Substitutions in a minibinder against an Elizabethkingia NAD(P)H-dependent oxidoreductase

This site on the Elizabethkingia NAD(P)H-dependent oxidoreductase combines a β-strand, whose backbone needs hydrogen-bond partners, with helices that mix nonpolar and charged side chains. An 80-residue minibinder has to cover the nonpolar surface without burying polar groups unpaired. All structures here are predicted, and every binding outcome is computed from their interfaces rather than measured.

Target sequence: MLRHKNIVFQFPFYWYTMPAILKHWFDLVLEYGFAYGSTGDKLRGKNFIPSFTVGSAENEYKTLGEHHFRIPEFCKNLERTAYYTQMNYIEPFYFHGTSLNAGYTEDEVKNKAKDQAGKLAELLKTLE

Starting binder: MKLLGVYPRKENGIKKRILLYEVNGRKYVFVEREYPNYVMTDLIASTDRDVTEEEVEKMVEEGEKKYDFEYSFSIIEYEN

Backbone model:
Amino acid sequence: MLRHKNIVFQFPFYWYTMPAILKHWFDLVLEYGFAYGSTGDKLRGKNFIPSFTVGSAENEYKTLGEHHFRIPEFCKNLERTAYYTQMNYIEPFYFHGTSLNAGYTEDEVKNKAKDQAGKLAELLKTLE
Amino acid sequence: MKLLGVYPRKENGIKKRILLYEVNGRKYVFVEREYPNYVMTDLIASTDRDVTEEEVEKMVEEGEKKYDFEYSFSIIEYEN
Repeated sequence: MLRHKNIVFQFPFYWYTMPAILKHWFDLVLEYGFAYGSTGDKLRGKNFIPSFTVGSAENEYKTLGEHHFRIPEFCKNLERTAYYTQMNYIEPFYFHGTSLNAGYTEDEVKNKAKDQAGKLAELLKTLE
Repeated sequence: MKLLGVYPRKENGIKKRILLYEVNGRKYVFVEREYPNYVMTDLIASTDRDVTEEEVEKMVEEGEKKYDFEYSFSIIEYEN
């Protein structure tokens, strides 16, 4: 982790945030004196890149939609975490409609995942 | 998070490591693969029981066949 400039966190968006296991991983690896604090500069300058899938459709994530807020509004904790650990917060890559429970077919979910992977690959080509 | 074991493996020219971690008694099994330009670490399985290296290897074999994109996460690290 210390040798690489770019760190992508790939996860499903559950209950308006990351899964509990990824959050626990953050709690363990973002330590005082390593990731933050007076001598905690080991992540400084690295790119913090959230990449996630959202089960429901985009139109449900806005003021009049079921979830009331747009996806970036739910990402403020991630952005603040990157900032506090001196990383560069990269605008998240995310795609809606990835849950079979939301009525999408397996082919639709696979196509959206392929599209997200392509967009992530293009972003990675432009980062320094 | 406590590292309990690191089990190097070979996979068609790719450096592969199976990583066994423990958090509050629960065991988490990751697979790390080092590609030419990036490293990908995937959560494959977890369990509450104690496991041997042989059991961990079986968990990886089964977990990768049943990979559930909806209930896991990956960390991808690369040099730009």

In the starting model, binder residues S74, I76 and Y78 pair through their backbones with the target between K5 and Q10. Each step makes substitutions in the parent sequence, meaning the best binder so far.

Step 1. With F73Y, predicted binding is reduced. Binder F73, in the loop before the pairing strand, sits among target F11, I21, L22 and W25. The variant cannot be placed reliably, but a likely cost is putting a hydroxyl into that nonpolar cluster.

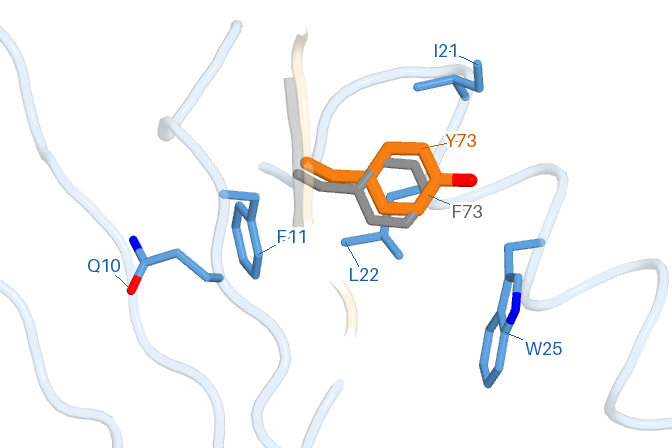
F73Y, with the old side chain in gray, the new one in orange, and target F11, I21, L22 and W25 in blue. These views use one predicted model apiece and draw its polar contacts as dashes; a bond that most other predictions lack is treated as absent in the text.

Step 2. L20E/E70L/I75E/Y78L makes predicted binding much weaker and leaves the binding mode uncertain. In the parent sequence, I75 lies against target F9 and W25, where a carboxylate would be costly to bury. The other three substitutions may also contribute.

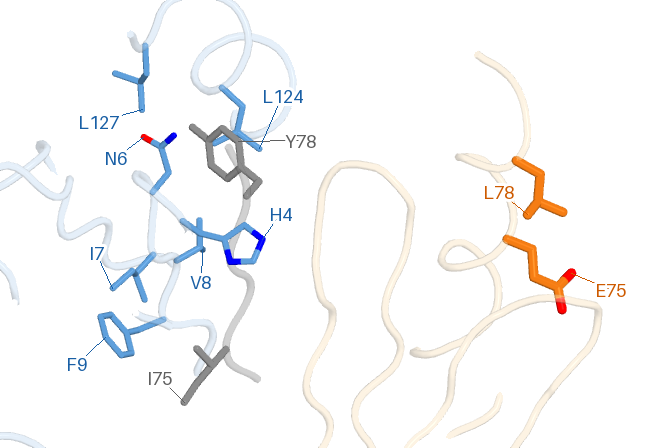
Y78L and I75E overlaid on the parent's pose, with target N6, F9 and L124.

Step 3. T41Y reduces predicted binding. Binder T41, on the fourth strand, has no consistent target partner, and the variant has no dependable pose, so contacts do not explain the loss.

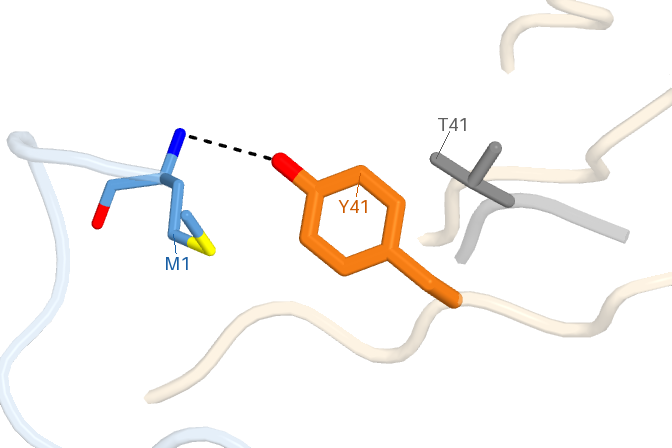
T41Y beside target M1.

Step 4. For E70I/F73N/E79L/N80L, predicted binding is greatly reduced. No trustworthy complex emerges. A polar amide probably suits the nonpolar surroundings of binder F73 poorly, though the step also replaces binder N80, which touches target E128, and the effects cannot be separated.

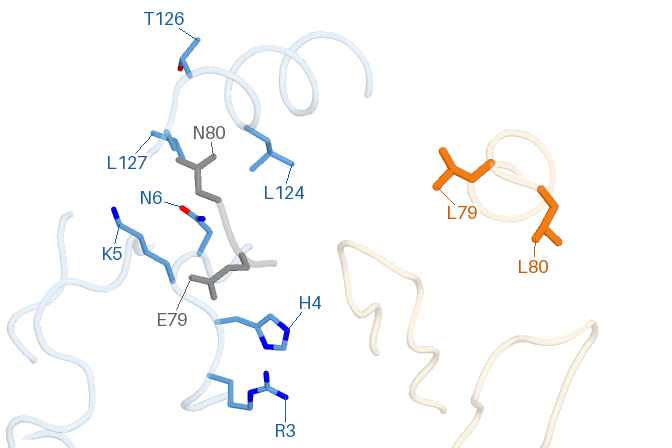
E79L and N80L overlaid on the parent's pose, with target R3, H4, K5 and N6.

Step 5. S72P/F73D/E77N/Y78H gives much weaker predicted binding, again without a well-defined complex. Aspartate would bring a charge into the cluster around binder position 73, and proline restricts the adjoining backbone. The hydrogen bond from binder E77 to the backbone of target M1 may suffer too.

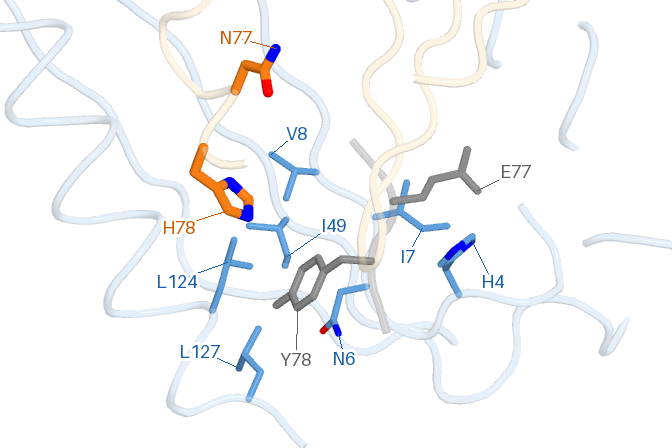
Y78H and E77N overlaid on the parent's pose, with target H4, N6 and L124.

Step 6. After L43V/F69V/E77H/E79Y, predicted binding is weaker. In the parent sequence, L43 meets target I21, and E77 rests against target M1 and H4. Shortening one and removing the other's carboxylate could loosen both spots, but the variant's placement is too uncertain to tell.

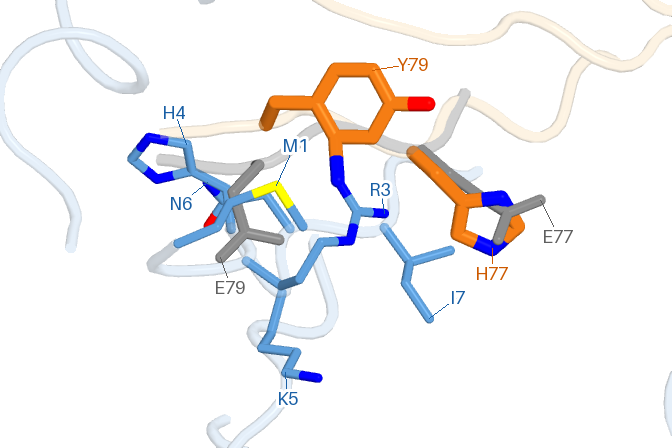
E77H and E79Y with target M1, R3, H4 and K5.

Step 7. S74V leaves predicted binding reduced. Binder S74 pairs with target Q10 through backbone atoms, which valine also has. With no reliable model of the variant, the cause stays open.

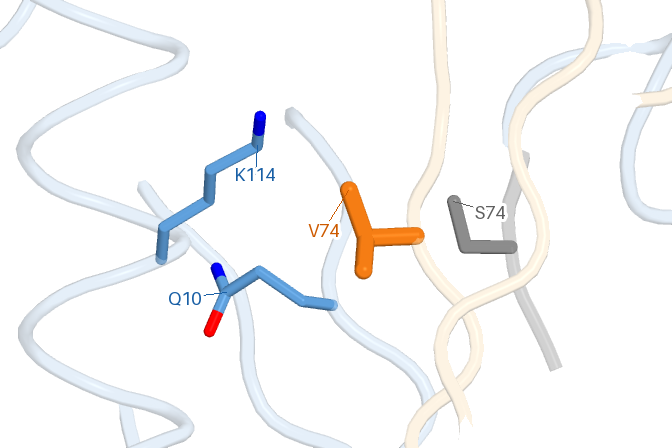
S74V with target Q10 and K114.

Step 8. With M1V/E70F/I76V/E77I, predicted binding is far weaker and the pose is unresolved. Valine offers target V8 less surface than binder I76 does, and isoleucine cannot reproduce the side-chain hydrogen bond of binder E77. Either loss could matter, but neither is tested alone.

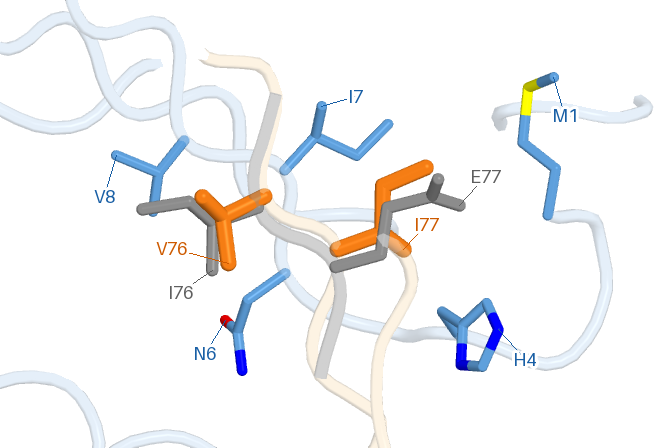
E77I and I76V with target M1, H4 and V8.

Step 9. Y78F improves predicted binding. Near the end of the pairing strand, the new residue keeps the backbone bonds to target N6 and the contact with target L124. It gives up a backbone bond to target K5 but gains target A121 and K125. Without the hydroxyl, the ring probably settles more easily against the nonpolar parts of that helix. Y78F joins the parent sequence.

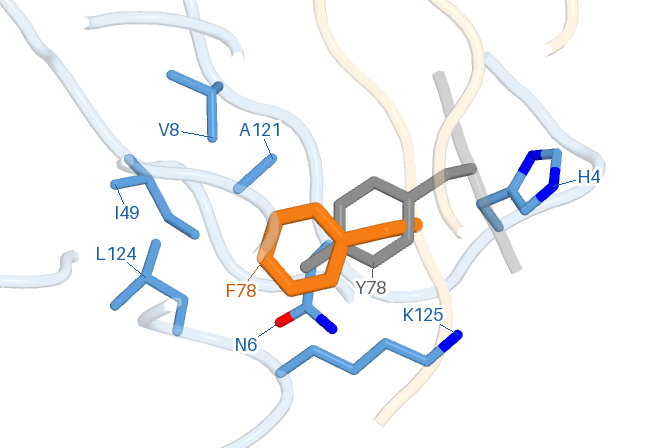
Y78F with target N6, A121, L124 and K125.

Step 10. Y28H/E70P/S72F/F73M makes predicted binding much stronger. Where binder S72 only grazes the target, F72 lies against target V109 and A113. The flexible M73 keeps target I21 and L22, leaves W25, and adds F11, P12 and P19. Binder P70 forfeits the glutamate's hydrogen bond to target Y14, while binder H28, on the third strand, reaches target L28. The binder also repositions, bringing its F30 onto target M1 and V29 and its L43 onto target H24. Broader nonpolar burial plausibly explains the gain, though no single substitution can be credited. All four are carried forward.

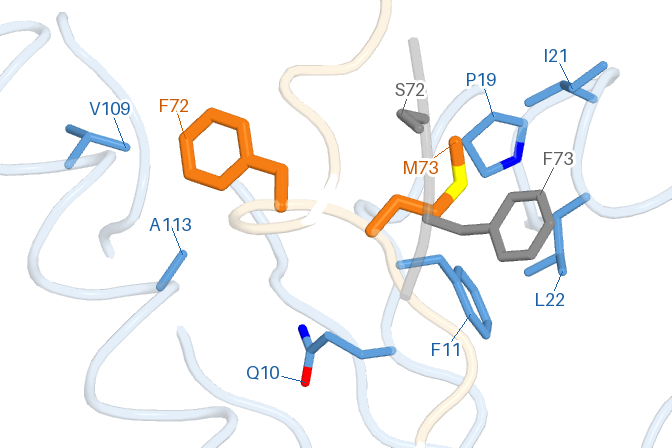
F73M and S72F with target F11, P19, I21, L22, V109 and A113.

Step 11. With Y67L, predicted binding is sharply reduced. Y67, on the binder's helix, covers target Y14, P19 and I21, whereas leucine finds no lasting contact. The binder moves, and its H28 and F30 leave target L28, M1 and V29 for target I21. The tyrosine ring appears to help hold the overall orientation.

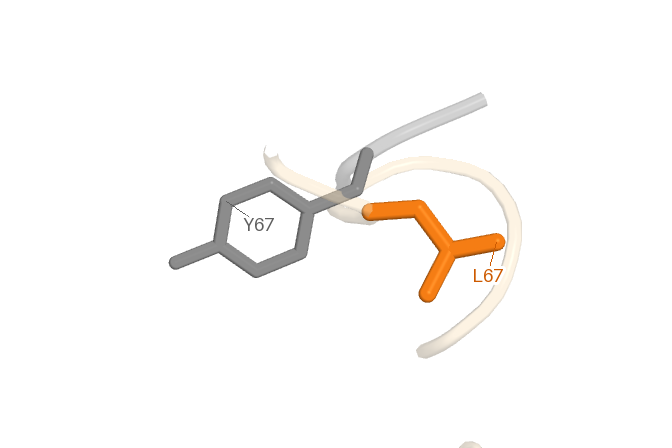
Y67L, with the parent superimposed on the new pose and no target residue near enough to draw.

Step 12. M1L/V23I/F72M/F78S yields far weaker predicted binding. Binder S78 still hydrogen-bonds to target N6 but loses target A121, L124 and K125, and binder M72 no longer engages target V109 and A113. In the altered pose, binder L1 loses target M1, and binder I23 trades target L28 for I21 and H24. Backbone pairing apparently cannot make up for the lost side-chain contacts.

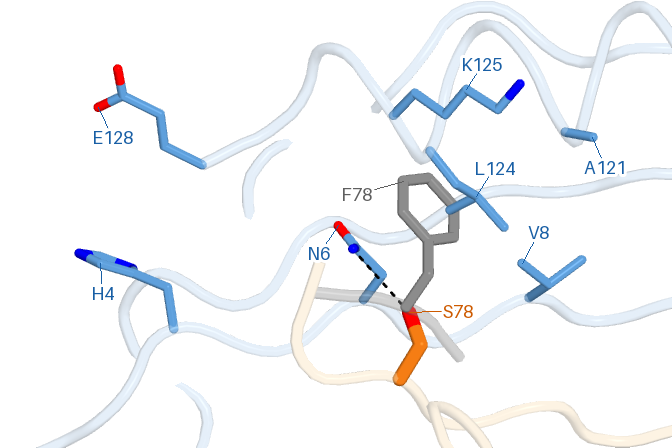
F78S with target N6, A121, L124 and K125.

Step 13. For N37Q/S46D/F72V/F78W, predicted binding is greatly reduced. Binder V72 only brushes target Q10, and W78 retains just L124 on the target helix as the complex rearranges. Binder Q37 and D46 make no stable contact. Valine may be too short and tryptophan too bulky, although their effects are confounded.

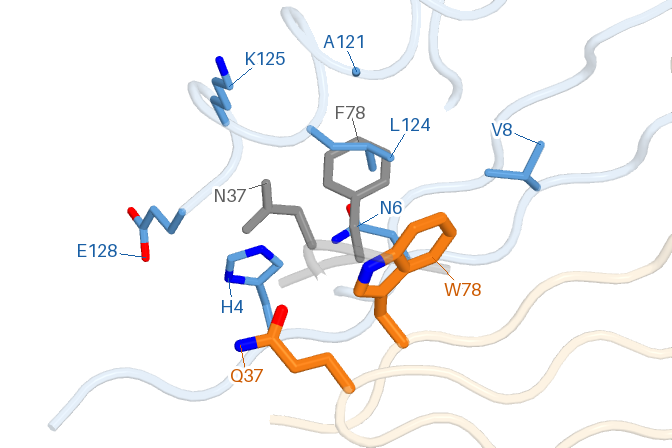
F78W and N37Q with target N6, A121, L124 and K125.

Step 14. R49D/T52D/Y71K/F78L leaves predicted binding much weaker. Binder L78 keeps target N6 and L124 but misses A121 and K125, and the pose changes. Binder K71 loses the tyrosine's contact with target K114, perhaps through charge repulsion. Binder loop positions 49 and 52 have no regular target partner before or after.

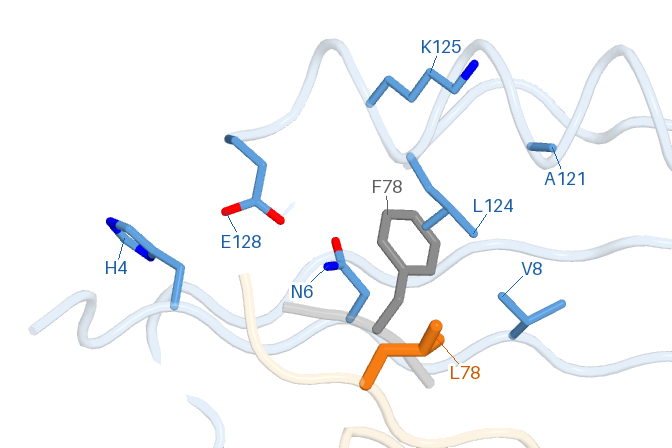
F78L with target N6, A121, L124 and K125.

Step 15. I76A strongly reduces predicted binding. The backbone bond to target V8 survives, but the side-chain contacts with target V8 and A117 disappear, and the binder slips. Isoleucine seems to fill a space between the target's strand and helix that a methyl group cannot.

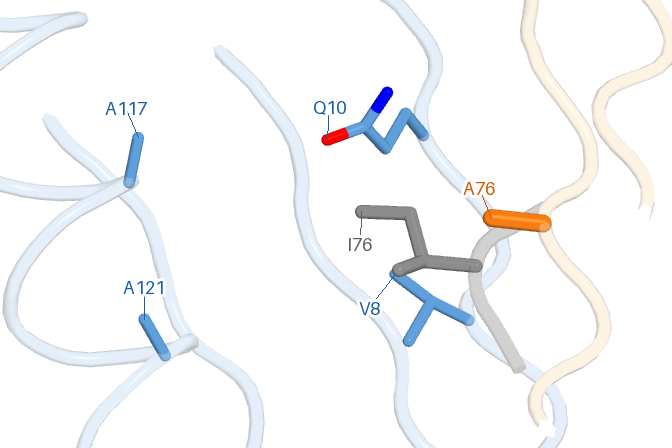
I76A with target V8, Q10, A117 and A121.

Step 16. With F72K, predicted binding is far weaker. Lysine leaves target V109 and A113 and only skims target Q10, F11 and P12. Binder H28 and F30 also lose contacts with target L28, M1 and V29. This isolates position 72 and suggests that its patch prefers a nonpolar ring, consistent with the methionine and valine variants.

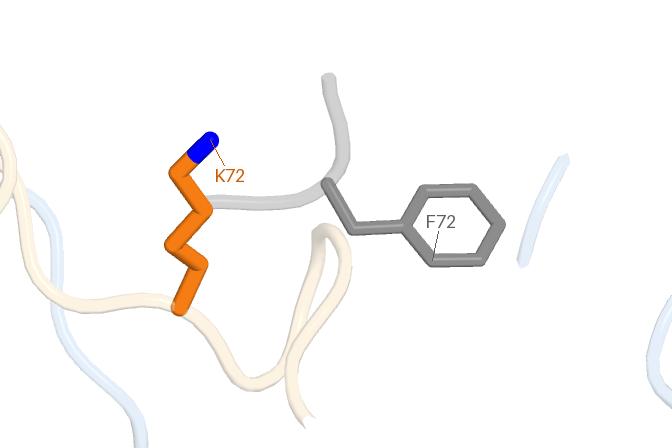
F72K, with the parent superimposed on the variant's pose and no target residue within drawing range.

Step 17. S74N results in weaker predicted binding. The backbone bond to target Q10 persists, but binder F72 exchanges target V109 for P12 and Y14, and binder Y67 loses target Y14 and P19. Together with S74V, this suggests that side chains larger than serine fit poorly here.

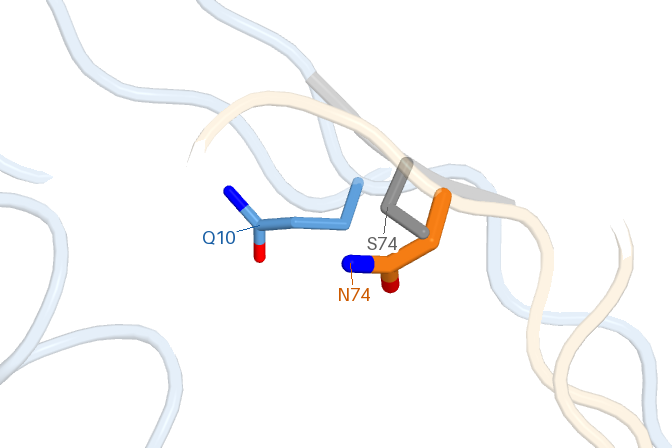
S74N beside target Q10.

The best design overall is the one from step 10, which carries Y28H/E70P/S72F/F73M/Y78F and has much stronger predicted binding than the start.

Final binder: MKLLGVYPRKENGIKKRILLYEVNGRKHVFVEREYPNYVMTDLIASTDRDVTEEEVEKMVEEGEKKYDFPYFMSIIEFEN

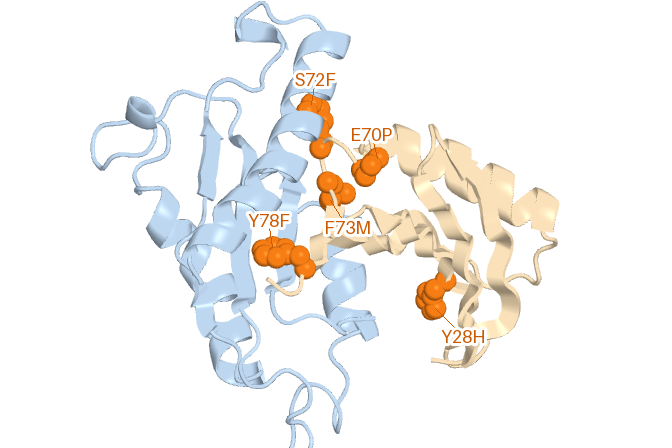
The final complex, with the target in pale blue, the binder in pale orange, and side chains that differ from the start as orange spheres.

The predictions favor a binder strand that pairs with target N6, V8 and Q10 and carries closely fitted side chains. On the binder, that means a small serine at 74, isoleucine at 76 to span target V8 and A117, and phenylalanine at 78 against target A121, L124 and K125. Binder I75 covers target F9, L22 and W25, and binder E77 hydrogen-bonds to the target's N-terminal loop, though neither is varied alone.

Ahead of that strand, the models favor binder F72 against target V109 and A113, and binder Y67 over target Y14, P19 and I21. Binder position 73 appears to need a nonpolar side chain for target I21 and L22, with methionine in the best design. The predictions argue against polar groups at binder position 73, a hydroxyl on the ring at 78, lysine at 72, extra bulk at 74, and smaller side chains at 67 or 76.